A nanobody against a glutaredoxin family protein

We begin with a nanobody modelled against the strands and one helix of its target, a glutaredoxin family protein from Gammaproteobacteria. Every structure and every effect on binding here is computed rather than measured.

The target: MTRRVAKLYVTDDCSLCDIALDMLIRSKVMSGVVLTTVDVALDDDLFTTYGDLIPVLAYAGNTMNWPFTMTDIESFIAQSEKRS

The starting nanobody: EVQLVESGGGLVQPGGSLRLSCTASGMISNINAMGWYRQAPGNQRELAATIFIGGIKVYADSVKGRFTISRDKNTVYLQMNSLKPEDTAVYYCHLIQIITEDYADEYWGQGTQVTVSS

Here is the predicted structure of the unmutated complex.
Amino acid sequence: MTRRVAKLYVTDDCSLCDIALDMLIRSKVMSGVVLTTVDVALDDDLFTTYGDLIPVLAYAGNTMNWPFTMTDIESFIAQSEKRS
Amino acid sequence: EVQLVESGGGLVQPGGSLRLSCTASGMISNINAMGWYRQAPGNQRELAATIFIGGIKVYADSVKGRFTISRDKNTVYLQMNSLKPEDTAVYYCHLIQIITEDYADEYWGQGTQVTVSS
Repeated sequence: MTRRVAKLYVTDDCSLCDIALDMLIRSKVMSGVVLTTVDVALDDDLFTTYGDLIPVLAYAGNTMNWPFTMTDIESFIAQSEKRS
Repeated sequence: EVQLVESGGGLVQPGGSLRLSCTASGMISNINAMGWYRQAPGNQRELAATIFIGGIKVYADSVKGRFTISRDKNTVYLQMNSLKPEDTAVYYCHLIQIITEDYADEYWGQGTQVTVSS
């Protein structure tokens, strides 16, 4: 089934990224959206853009930097869907 | 267009071990995540473990330290040690394949039964 993608920009060995992934996987607002990860260390442009900001959530052309809460995730997804 | 075939389920005593395997075949291109969800009778399907591209792993709190997920190309494995009766469930293979920057395909296996009982 084809689904809209939310991306989490991460690196290996990132404890904050693990926390963010766990929050996102458990979030009910992610229903109908699939979560993927993008390792910024594998791409110089991504590393320059996001390397100091990770974990970064991207959806529908928008981004949200850490820190964020479950409420922040819900608001971000809802706002991004309205603009898309 | 992608088929997932699980194996390795069965009956085991508490404290025992099982190793689940799931192989993806068909129109494989850009797998971002493979993993396992489980569903006990009367419950909702819940995450057990997922491995993302780059080797990043997420586990349910209830299985951390006992389950180990790994991936080799189109095959994902779940090594399940120190099994408890509460691990009894149907285990479903899960796959996410990137189509575009904004869209992915999600696939589910048929499930394999794991039963932990004395």

Numbering runs sequentially along each chain, with no antibody scheme. The nanobody's CDR3 pairs its backbone with target M1, R3 and V5, while CDR1 meets target T36 and T37. CDR2 covers target L21 and I25 on the helix, and framework D61 forms a salt bridge with target R26. Each round mutates the running best, and only improvements carry forward.

For Y103→D, our first mutation, predicted binding is steady. The tyrosine lies against target T2 and R4, whereas aspartate finds no lasting partner, so that packing appears dispensable.

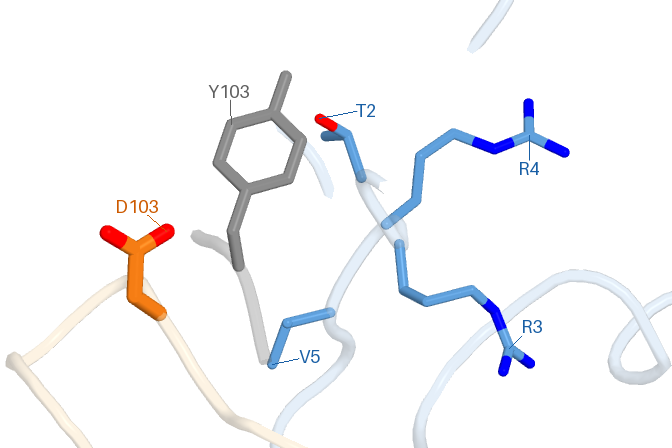
Y103→D beside target T2, R3, R4 and V5, with the old side chain gray, the new one orange and the target's residues blue. Only one of the repeated predictions is pictured each time, with dashes for its possible hydrogen bonds; some don't hold up in repeat predictions, and the text doesn't count them.

Due to F52→Y + D105→G, the modelled interaction is reinforced. Tyrosine keeps the ring against target L21, I25 and T37, while glycine gives up a hydrogen bond to target T2. The contacts don't explain the gain, but both mutations enter the running best.

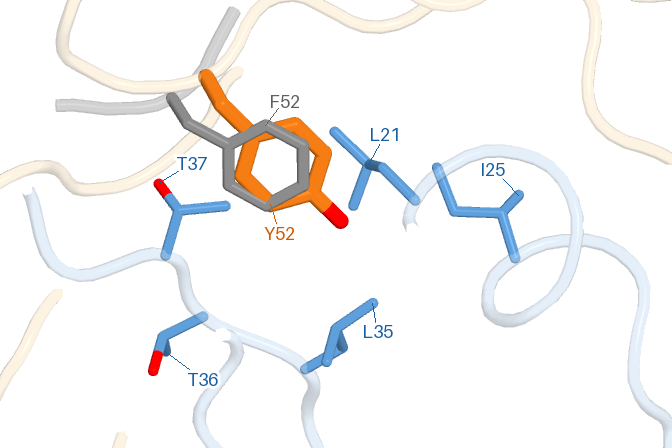
F52→Y with target L21, I25 and T37.

It seems that I96→A + Y107→L is very unfavorable to predicted binding. The nanobody can no longer be placed reliably. Its I96 rests on target V34, while its Y107 only grazes target M1, so lost hydrophobic packing is a plausible cause, though the mutations aren't tested separately.

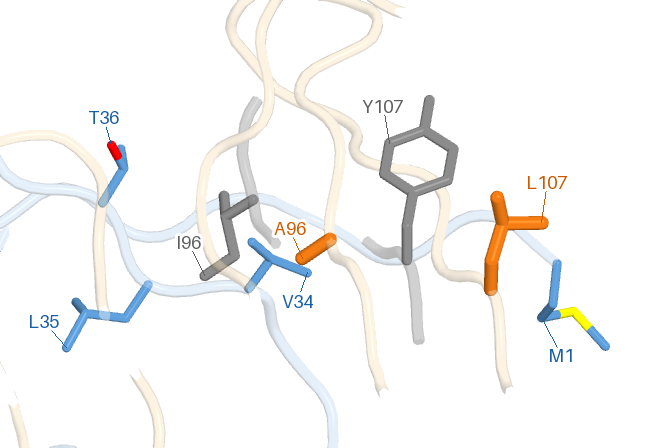
I96→A + Y107→L with target M1 and V34.

For N32→D + Y52→F, computed binding is far lower, with no convincing complex. The pair puts a charge beside target T36 and T37 and removes a hydroxyl from the ring against target L21. We can't assign the loss to either alone.

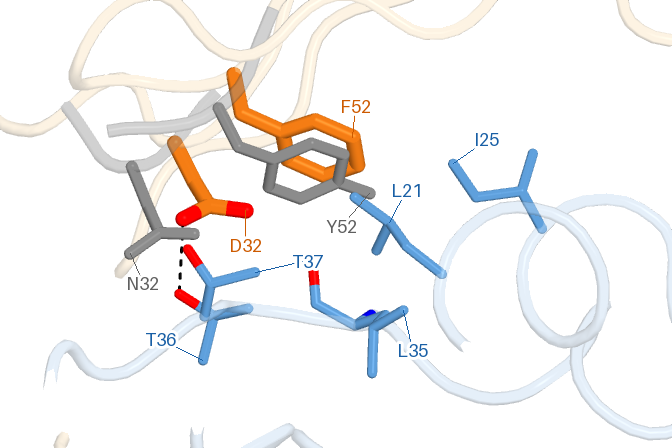
N32→D + Y52→F with target L21, I25, T36 and T37.

Due to D102→P + E106→P, the predicted interaction is badly undermined, and the docking becomes uncertain. The original residues make backbone hydrogen bonds with target V5 and M1. Proline has no amide hydrogen and restricts the backbone, which probably disrupts this pairing. It also can't keep the glutamate's salt bridge to target R3.

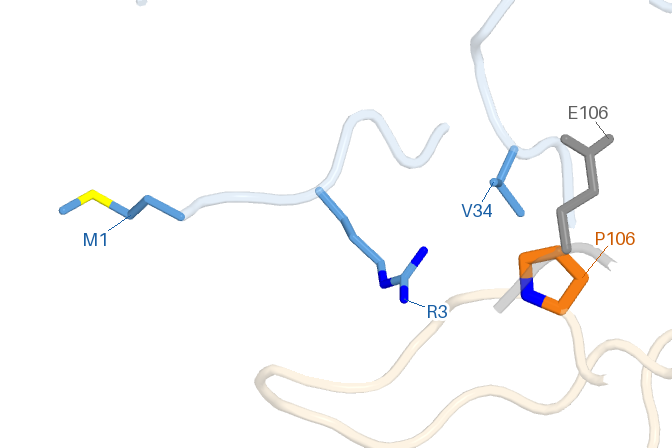
E106→P with target M1, R3 and V34.

N32→L, placed in the running best, looks very unfavorable to modelled binding. No dependable arrangement emerges. The asparagine side chain hydrogen-bonds to the backbone of target T37, which leucine's cannot do, suggesting that this spot suits a polar group.

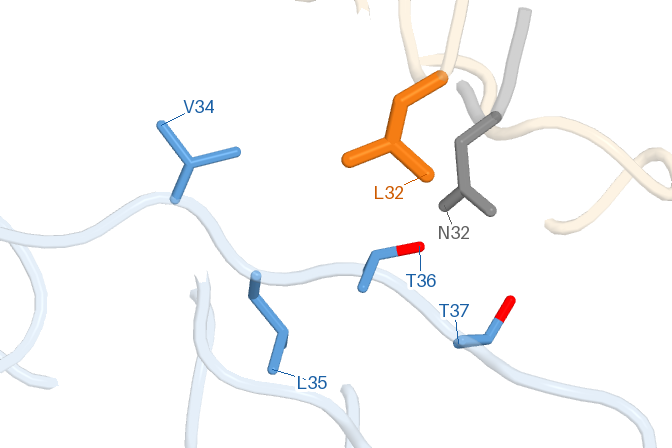
N32→L with target T36 and T37.

For Y59→W + Y103→K, predicted binding holds steady. Binder W59 gains a backbone hydrogen bond to target R26, while lysine keeps the packing on target T2 but loses R3 and R4. These may offset each other, and neither mutation is kept.

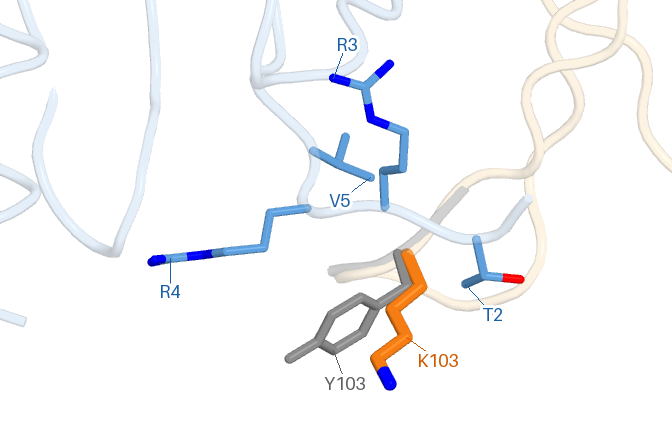
Y103→K with target T2, R3 and R4.

With I98→F, the computed interaction is severely weakened. Isoleucine sits against target T36, and with phenylalanine the complex is poorly defined. Perhaps the larger, rigid ring doesn't fit against the strand.

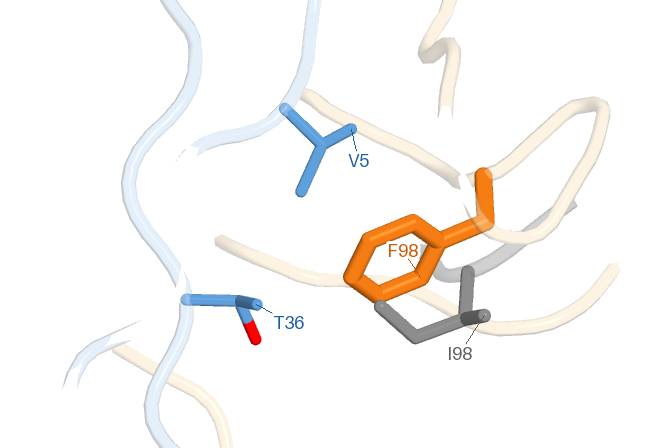
I98→F with target V5 and T36.

It seems that A104→V is inconsequential for predicted binding. Valine extends the packing from target V34 to V5 and T36, but CDR3 loses its backbone bonds to target R3 and V5. The trade looks even, and alanine stays.

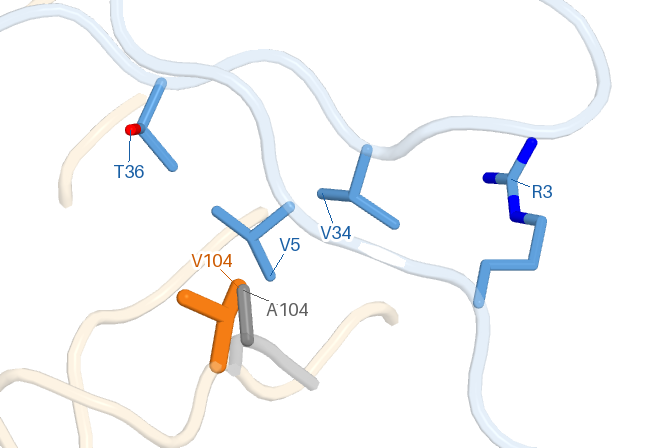
A104→V with target R3, V5, V34 and T36.

For A104→N, expected binding is much lower, with no trustworthy placement. Since alanine and valine are both tolerated, the likely trouble is burying a polar amide beside the target's valines.

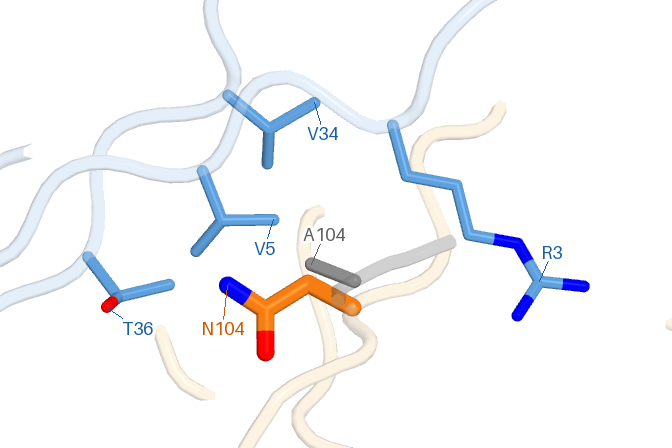
A104→N with target R3, V5, V34 and T36.

Due to N32→D + Y59→D, the modelled interaction is sharply undermined, leaving no clear complex to inspect. The tyrosine only brushes target D22 and R26. An aspartate there might be repelled by that D22, but two new charges arrive together, so the cause remains open.

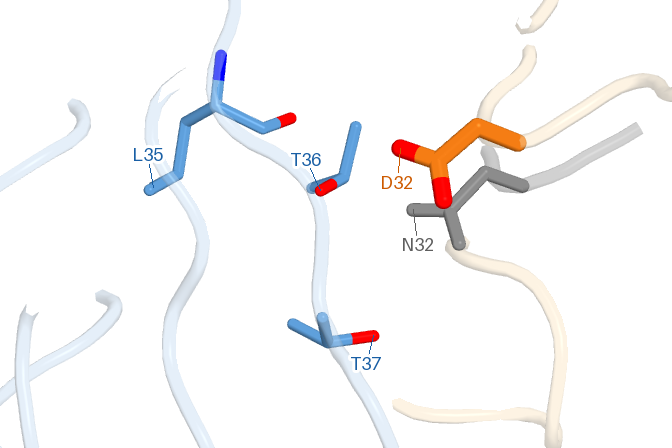
N32→D with target L35, T36 and T37.

G54→L appears favorable to predicted binding. Glycine hardly reaches target D12, whereas leucine lies across target T11, D12 and D39. Even polar residues offer carbon surface, and leucine probably fills unused space against it. Nearby, binder Y52 gains a hydrogen bond to the backbone of target L35. We carry the leucine forward.

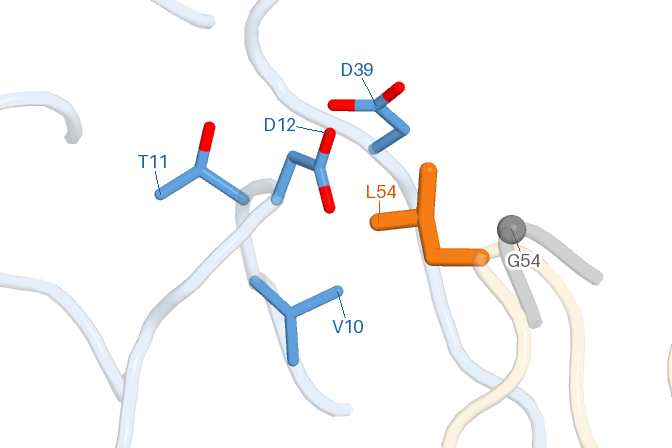
G54→L with target T11, D12 and D39.

For N32→D + I56→M, computed binding is lower. Aspartate keeps the contacts with target T36 and T37, and methionine reaches target V10 as well as L21. However, binder Y52 and I53 lose contacts along target L35 to T37, which may outweigh those gains.

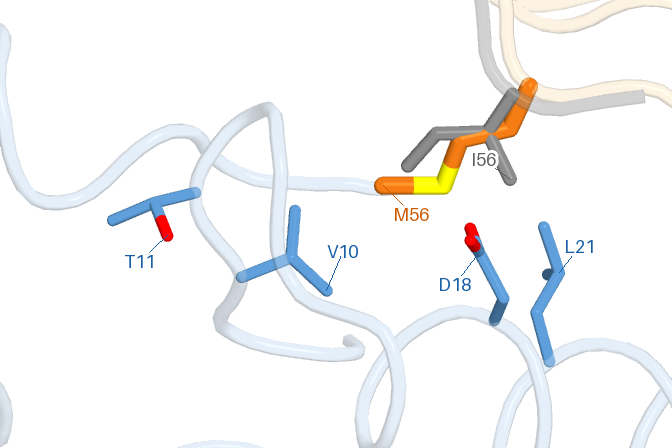
I56→M with target V10 and L21.

Due to I53→T + I56→M, the predicted interaction is reinforced. Threonine replaces packing on target T37 with a hydrogen bond, and the long, flexible methionine extends from target L21 to V10 and C17. A hydroxyl meets a polar residue and a hydrophobic chain meets a hydrophobic patch, so either could help. Both join the running best.

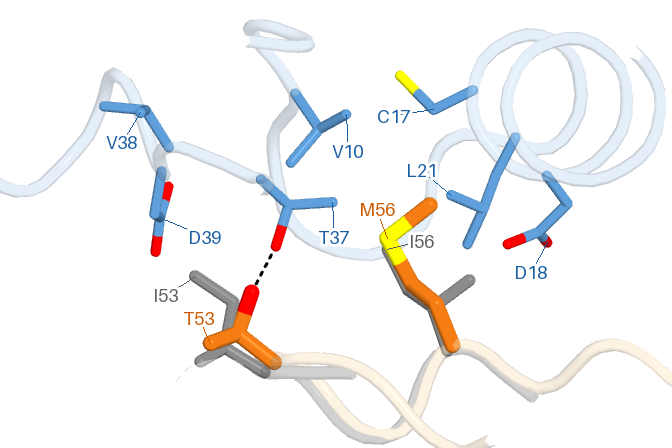
I53→T + I56→M with target V10, C17, L21 and T37.

It seems that N32→D + V58→A is favorable to modelled binding. Position 32 trades its hydrogen bond with target T37 for a backbone bond to T36, and alanine keeps only target I25, releasing L21 and D22. Elsewhere, some contacts go, but binder K64 gains a salt bridge to target D22, and binder T53 and Y103 gain hydrogen bonds to target T37 and R4. The smaller residue may let the interface resettle. We keep both, and since N32→D also appears in losing pairs, its effect may depend on its company.

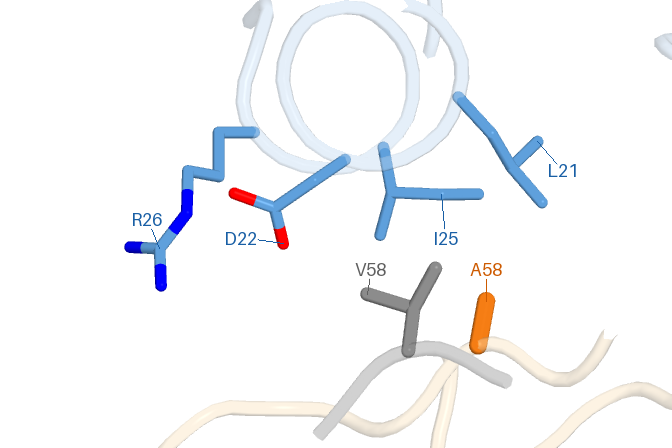
V58→A with target L21, D22 and I25.

For D32→E + D102→R, predicted binding is lower. Arginine preserves the backbone bond to target V5, and glutamate hydrogen-bonds to target T37. But binder T53 loses its backbone bond to that same threonine, and binder L54 leaves target T11. The longer acid may be nudging CDR2, though arginine could contribute too.

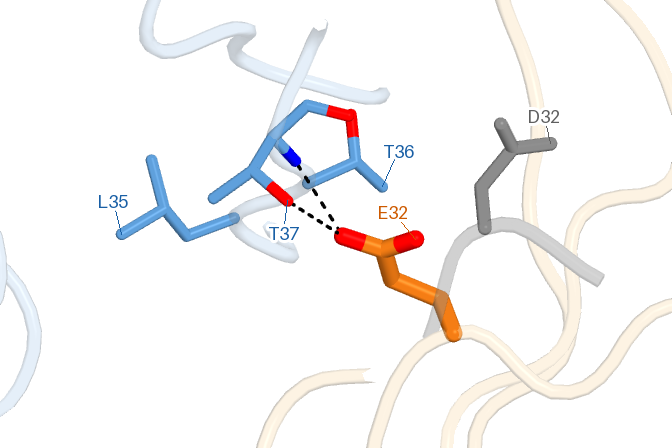
D32→E with target L35, T36 and T37.

With A33→D, the computed interaction is greatly undermined. Both side chains merely skim target L35 and T36, yet binder D32 and T53 lose their backbone bonds to target T36 and T37. A second acid next to binder D32 plausibly distorts the loop.

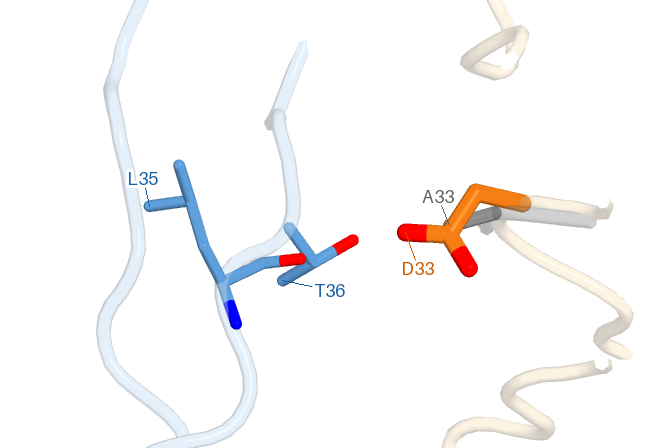
A33→D with target L35 and T36.

T53→A + I99→Y looks very unfavorable to predicted binding, and the nanobody finds no reliable position. Alanine trims a side chain that rests on target T37 and V38, while tyrosine adds bulk where isoleucine scarcely meets target T2. Either could be responsible.

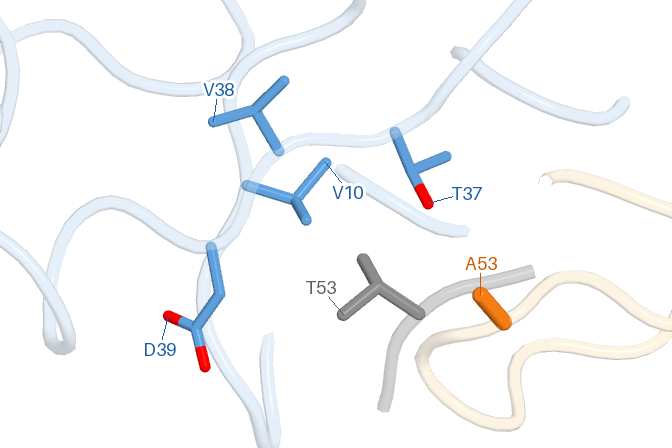
T53→A with target T37 and V38.

The overall best therefore carries N32→D + F52→Y + I53→T + G54→L + I56→M + V58→A + D105→G. It is predicted to bind far better than the start, with a confidently modelled interface.

Its sequence: EVQLVESGGGLVQPGGSLRLSCTASGMISNIDAMGWYRQAPGNQRELAATIYTLGMKAYADSVKGRFTISRDKNTVYLQMNSLKPEDTAVYYCHLIQIITEDYAGEYWGQGTQVTVSS

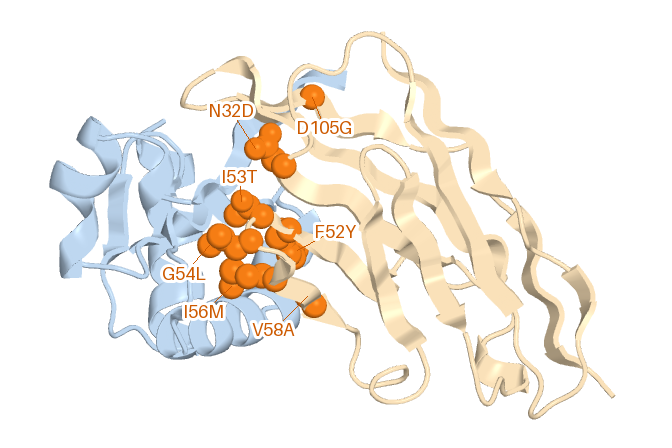
The whole final complex, with the target pale blue, the binder pale orange and the side chains that differ from the start as orange spheres.

So what does this target want? The predictions favor a CDR3 whose backbone pairs with the target's first strand through binder positions 102, 104 and 106, with E106 bridging to target R3. They favor isoleucines at binder 96 and 98 against target V34 and T36, and a small nonpolar residue at 104, while 103 is forgiving.

In the binder's other loops, they favor a short polar residue at 32, an aromatic ring at 52, threonine at 53, and hydrophobic reach from leucine at 54 and methionine at 56. Alanine suffices at 58, with framework D61 and K64 pairing with target R26 and D22.

They disfavor leucine at binder 32, aspartate at 33, phenylalanine at 98 and asparagine at 104. On the evidence of paired mutations, they also caution against shortening 53 or 96, and against prolines where CDR3 pairs with the target's backbone.